A binder for this site on a MoaD family protein from Methanosarcinales has to accommodate conflicting chemistries. Aromatic and aliphatic side chains lie exposed on the target's strands, where they invite burial, but around them are basic residues and polar loops that are costly to strip of water. All structures and binding effects described here are computed, and none has been measured.

The target sequence is MVIVKFFSTLRNITEVREAIIEQEGSVYDILNALLSNYGDLKEAIFDEKGDIYINILLNGRNIEYLNGPATMVSQHDTLYLFPPIAGG

The starting design, an 86-residue minibinder, is SLIIEKFIRAVLEGKIPEPSVQEIFANPGSKDYKKAIELMKKAVKYFKEGKLDEFEDILNEYYEETGNIPVVQATIDFITFLEENQ

Co-folded model of the target and the binder:
């Protein structure tokens, strides 16, 4: 299982601190699986082009220094989701 | 604490290769360094008490106020390091 932890406005959308995703795959796969139960996250995570525009940490490492959305996520991993603050 | 010093050494030796985290700990006089130390000390306390969920609420409030991803990253990297080096 993969743990997904929500921060800031994402917590307001989901109304929970975390969700459990019972699969492995890329970050992209995990985020899409998340939309099955939390459809309102779609516009909060993905821009109009379908690109991820939030900050995502895999166990504390920003995925931009790994393989981005293609970064593979294993069971017992934790994803931390941080939406942008202060216009950037 | 010895665990915080061990973590900082690992960052500076390149074992945690994220440039923004490395920059924090290369600059011990900075606001980000001081804040990261403060948060890491709190994380140790909450970890020992079995209350990491409560610590993550503190981290969430910090992020809401500052948007400071490098400090948040450093703190979460440290929590992962704590859990691995029990």
């Amino acid at each position: 299982m993969v743990i997904v932890k929500f921060f800031s406005t994402l917590r307001n959308i989901t109304e929970v601190r975390e969700a459990i995703i019972e699969q492995e795959g890329s970050v992209y796969d995990i985020l899409n699986a998340l939309l099955s139960n939390y459809g309102d996250l779609k516009e909060a995570i993905f821009d109009e082009k379908g690109d991820i525009y939030i900050n995502i940490l895999l166990n504390g490492r920003n995925i931009e220094y790994l393989n981005g959305p293609a970064t593979m996520v294993s069971q017992h991993d934790t994803l931390y989701l941080f939406p942008p603050i202060a216009g950037g | 604490s010895l665990i915080i010093e061990k973590f900082i050494r690992a960052v500076l030796e390149g074992k945690i290769p994220e440039p923004s985290v490395q920059e924090i700990f290369a600059n011990p006089g900075s606001k980000d360094y001081k804040k990261a130390i403060e948060l890491m000390k709190k994380a140790v306390k909450y970890f020992k008490e079995g209350k990491l969920d409560e610590f993550e609420d503190i981290l969430n409030e910090y992020y809401e106020e500052t948007g400071n991803i490098p400090v948040v990253q450093a703190t979460i990297d440290f929590i992962t390091f704590l859990e691995e080096n029990q």

The binder meets the site mainly with its fourth and fifth helices and an earlier loop. Each variant carries one change to the binder and is compared with the template, the best design up to that point.

In terms of predicted binding, Q73→Y is a large step backward. In the fifth helix, Q73 rests against the target's L57 and hydrogen-bonds to its N62. Tyrosine yields no reliable model of the complex, perhaps because a rigid ring cannot fit where the flexible amide does.

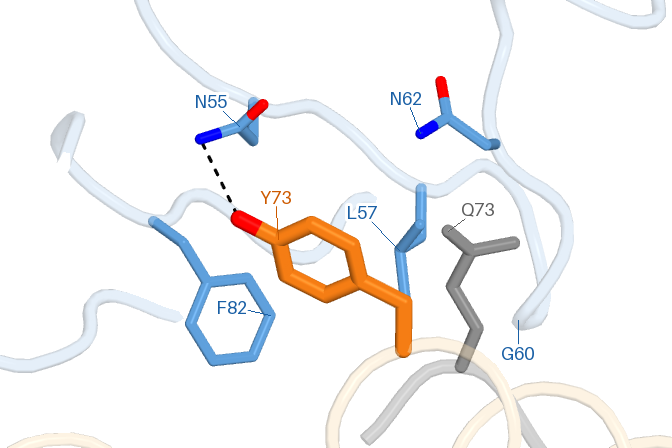
Q73→Y near target L57, G60 and N62, with the old side chain in gray, the new one in orange and target residues in blue. Dashes in these pictures mark polar contacts in a single prediction; the text goes by what most predictions agree on, which may be fewer bonds.

The expected consequence of N60→S, in the fourth helix, is roughly preserved binding. Serine gives up asparagine's packing against target F7 and R11 but keeps the hydrogen bond to the backbone of S8. New contacts, from binder E56 to target F7 and binder Y63 to target N55, may compensate. The template retains N60.

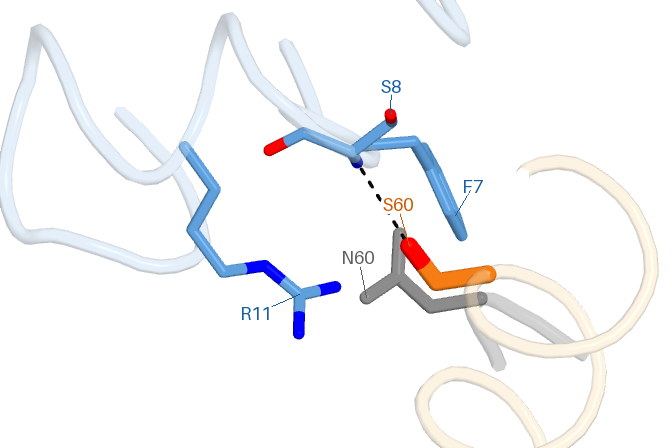
N60→S beside target F7, S8 and R11.

The Y63→E variant is likely to bind far less avidly than the template. From the fourth helix, Y63 covers target F82 and I85 and hydrogen-bonds to the backbone of P83. Glutamate leaves the binding mode unresolved, presumably because it brings a charge to a surface suited to an aromatic ring.

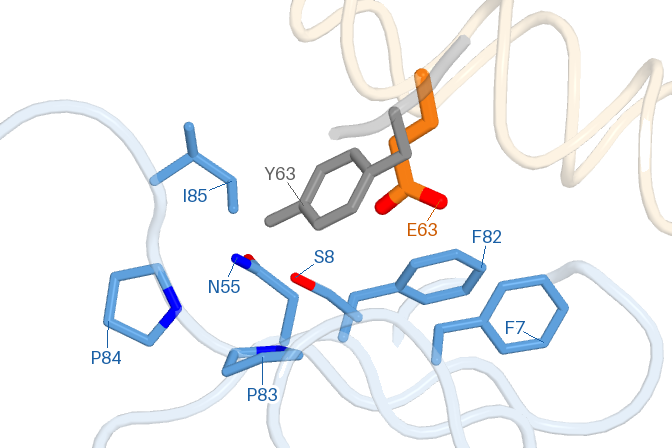
Y63→E, laid onto the earlier design's pose, with target F82, P83 and I85.

D77→S is predicted to improve binding greatly. In the fifth helix, aspartate merely lies against target G60, whereas serine hydrogen-bonds to its backbone. A small, neutral hydroxyl is plausibly easier to bury there than a carboxylate. Binder Q73 also switches its hydrogen bond from target N62 to the G60 backbone, and binder E18 gains a salt bridge with target R61. This variant becomes the template.

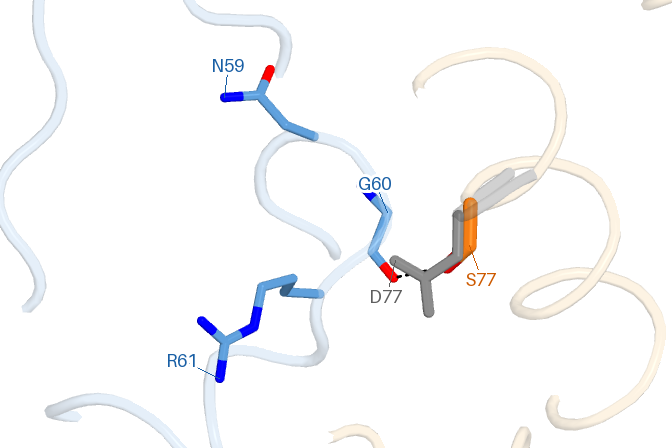
D77→S beside target N59, G60 and R61.

After I76→K, the computed affinity is much lower. In the template, this fifth-helix isoleucine sits against target L57, Y80 and F82. No dependable pose emerges with lysine, consistent with the cost of burying a charge among nonpolar side chains.

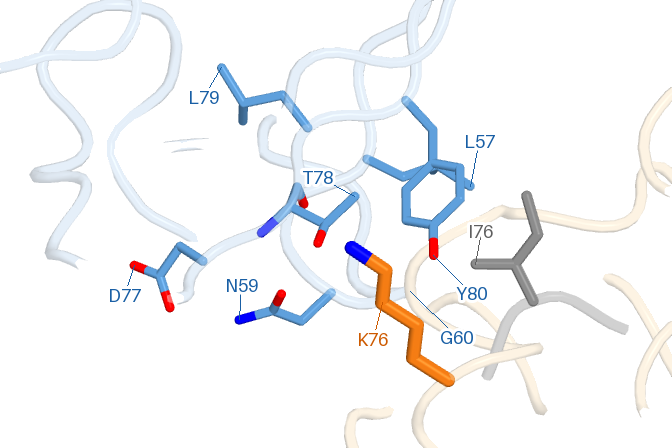
I76→K, laid onto the earlier design's pose, near target L57, G60 and Y80.

I69→M, also in the fifth helix, is likely to be beneficial for binding. Methionine keeps isoleucine's contacts with target N55 and F82 and additionally reaches L57, so its longer, flexible chain appears to cover the hydrophobic patch more fully. The template now carries both S77 and M69.

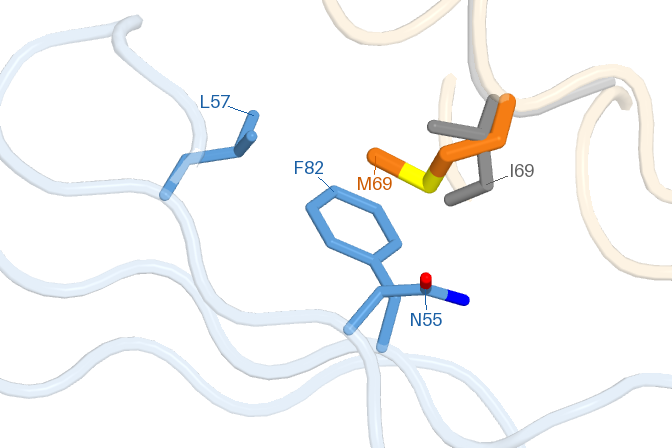
I69→M with target N55, L57 and F82.

For modelled binding, E18→K is a major setback. From its loop, binder E18 lies against target R61, N62 and Y65, forming a salt bridge with R61 and a hydrogen bond to the N62 backbone. Lysine bonds to the target's G60 backbone instead and brings a positive charge close to R61, probably turning attraction into repulsion.

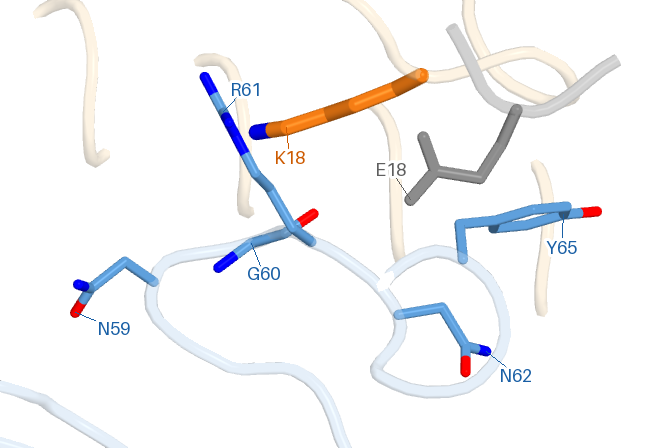
E18→K with target G60, R61, N62 and Y65.

The predicted consequence of E18→R is greatly weakened binding. Like lysine, arginine reaches the target's G60 backbone but abandons N62 and Y65 and confronts R61 with a like charge. The extra hydrogen-bonding capacity of its guanidinium group does not seem to offset this.

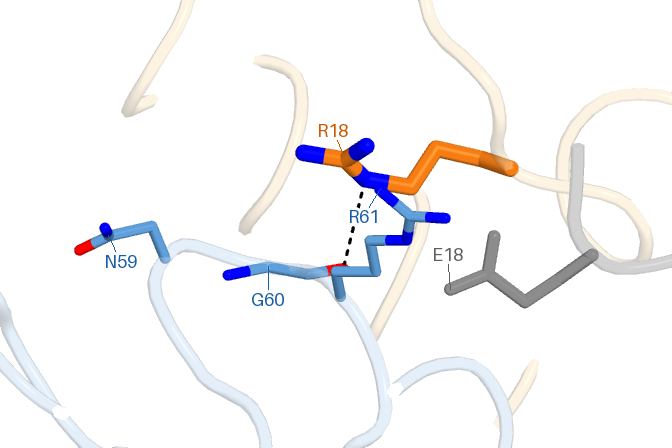
E18→R, with the old binder laid onto the new pose, near target N59, G60 and R61.

The N60→D variant is expected to bind less avidly than the template. Aspartate retains the contact with target F7 and the bond to the S8 backbone, and replaces packing on R11 with a salt bridge. These local contacts do not explain the decline. Desolvating the carboxylate may cost more than the bridge returns, particularly as binder D57 already pairs with R11.

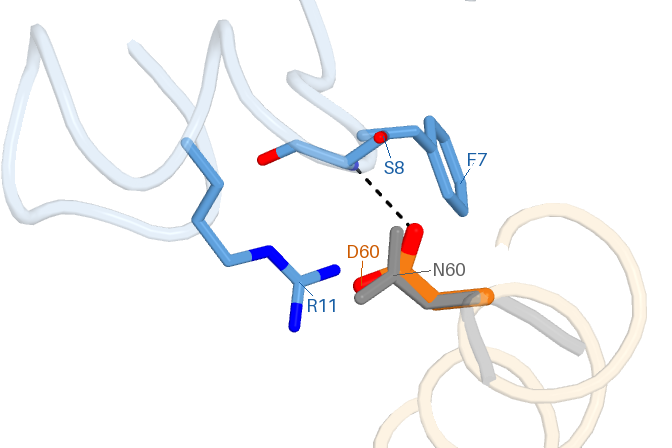
N60→D beside target F7, S8 and R11.

M69→A sharply weakens predicted binding. Alanine only grazes target N55 and no longer reaches L57 or F82. The ordering of methionine above isoleucine, with alanine well below methionine, suggests that this position rewards nonpolar reach.

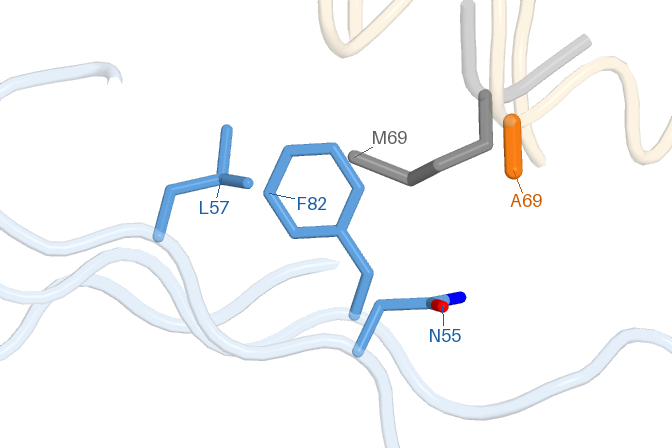
M69→A with target N55, L57 and F82.

After I76→L, the expected affinity is far lower. Leucine still meets target Y80 and F82 but loses L57, and binder Q73 returns from the target's G60 backbone to N62. Since the two side chains are isomers, the position seems to demand a particular shape as well as hydrophobicity.

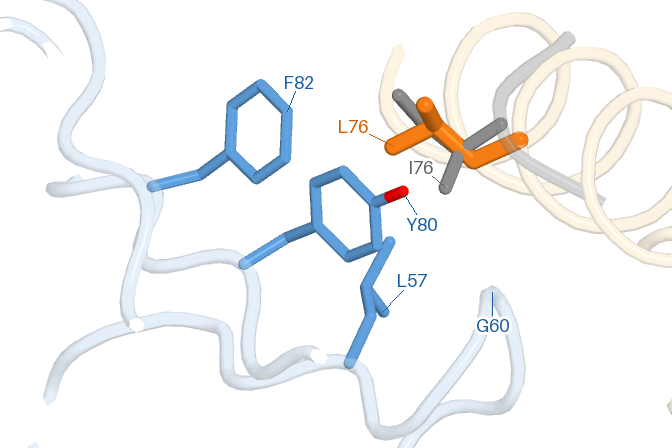
I76→L among target L57, G60, Y80 and F82.

E64→Q, in the fourth helix, is likely to be detrimental to binding. Both side chains lean on target S8, so the local contact offers no explanation. Farther away, binder E18 loses its salt bridge with target R61, which may contribute.

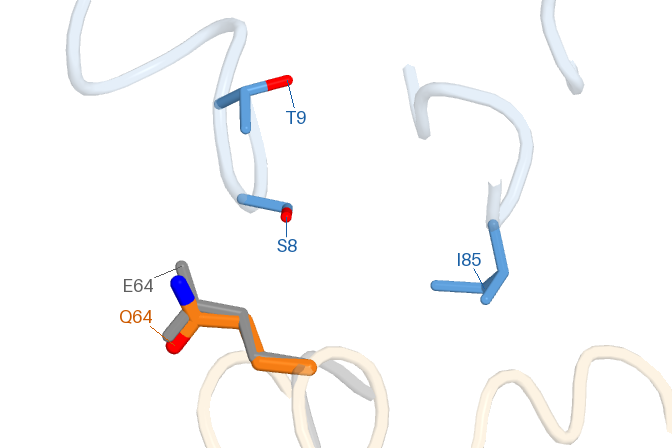
E64→Q near target S8, T9 and I85.

In terms of computed binding, E56→G is a severe loss. Binder E56, in the fourth helix, lies along target K5 and forms a salt bridge with it. With glycine, the complex cannot be modelled with confidence. The change removes the ion pair and may also loosen the helix, and the two effects cannot be separated here.

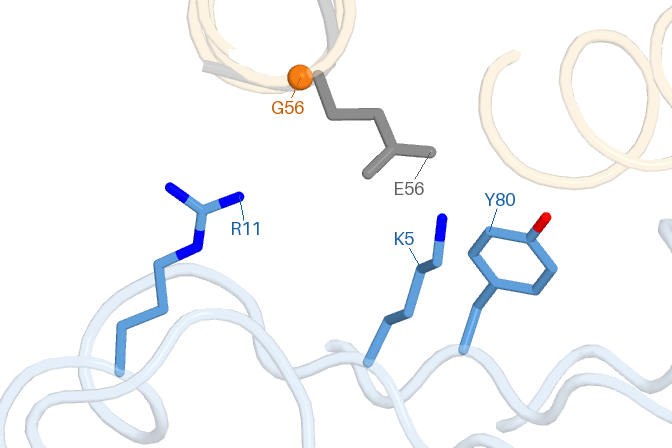
E56→G, laid onto the earlier design's pose, near target K5, R11 and Y80.

The modelled consequence of V72→K is much weaker binding. Valine contacts target F82 from the fifth helix, whereas the lysine variant finds no convincing pose. A long, charged side chain probably fits poorly into this compact hydrophobic contact.

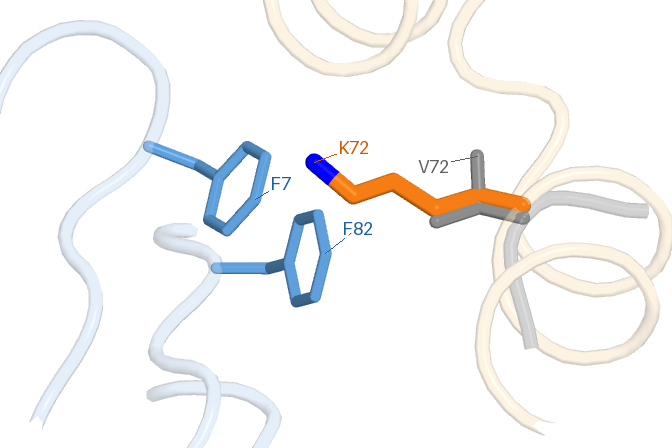
V72→K, laid onto the earlier design's pose, with target F7 and F82.

The E64→V variant is likely to bind about as well as the template, which keeps E64. Valine touches target S8 as glutamate does, and the other contacts are unchanged. The negative charge thus appears dispensable, and its removal alone cannot account for the decline with glutamine.

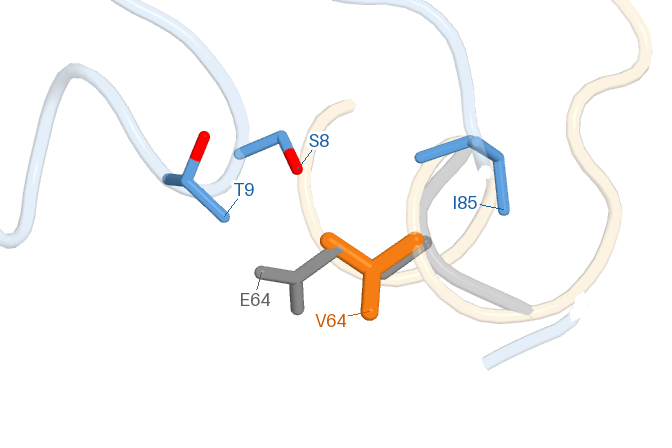
E64→V near target S8, T9 and I85.

E18→N is predicted to weaken binding. The shorter, neutral asparagine keeps only the contact with target Y65, losing R61 and N62. The penalty is milder than with lysine or arginine, plausibly because attraction is removed without repulsion being added.

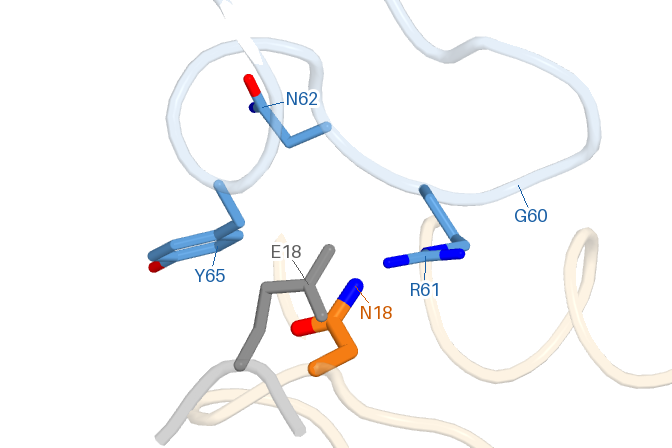
E18→N with target G60, R61, N62 and Y65.

After E18→V, the predicted affinity is lower. Valine rests against target R61 but can form neither the salt bridge nor the side-chain bond to the N62 backbone. A nonpolar contact seems an inadequate replacement for these.

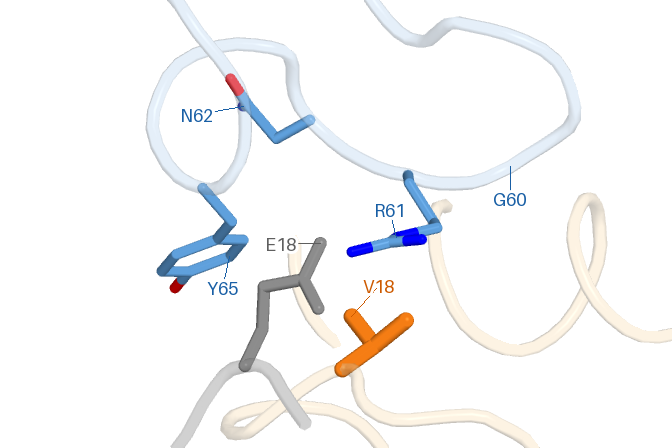
E18→V with target G60, R61, N62 and Y65.

E18→W is likely to be highly detrimental to binding. Tryptophan makes no persistent contact with the target, and binder P17 and P19 part from target R61 and Y65, respectively. The bulky ring may displace this whole segment, which would explain why it fares worse than the smaller neutral residues.

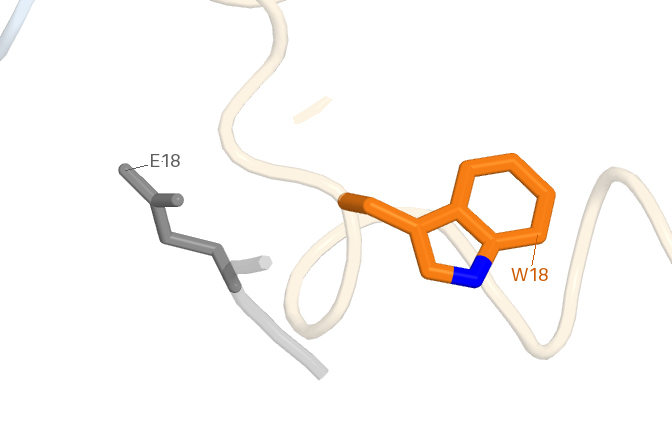
E18→W, with the old binder laid onto the new pose and no target residue close enough to be drawn.

For predicted binding, P19→L is a large step backward. Proline, at the start of the second helix, lies against target Y65, while leucine has no stable partner on the target. Binder E18 also loses its hold on target N62, suggesting that the rigid proline helps to position its neighbor.

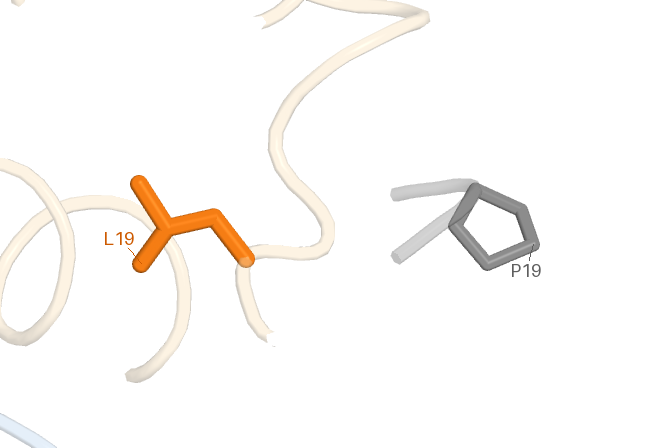
P19→L, with the old binder laid onto the new pose and no target residue close enough to be drawn.

The best design overall combines D77→S and I69→M. It is predicted to bind far better than the starting design, and its interface is modelled with confidence.

Its sequence is SLIIEKFIRAVLEGKIPEPSVQEIFANPGSKDYKKAIELMKKAVKYFKEGKLDEFEDILNEYYEETGNMPVVQATISFITFLEENQ

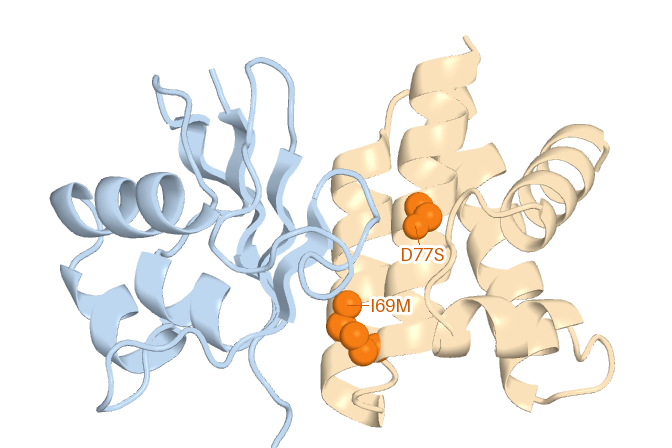
The final complex, with the target in pale blue, the binder in pale orange and the side chains that differ from the start as orange spheres.

The predictions favor a closely fitted nonpolar cover over target L57, Y80 and F82. On the binder, this means an aromatic tyrosine at 63, a long methionine at 69, a compact valine at 72 and isoleucine, rather than leucine, at 76. Around this core, they favor a small hydroxyl at 77 and glutamine at 73, both bonding to the target's G60 backbone, and a neutral asparagine or serine at 60 for the S8 backbone. Acidic side chains are preferred at binder 18, opposite target R61 and supported by binder P19, and at 56, opposite target K5. Binder D57 pairs with target R11 and R17 but is untested, while position 64 accepts glutamate or valine more readily than glutamine.

The same predictions argue against charge in the hydrophobic core, a shortened side chain at binder 69, aromatic bulk at 18 or 73, and a positive charge facing target R61. They also disfavor aspartate at binder 60 and 77, so even on a target with several basic residues, an acid appears to help only where it is well placed.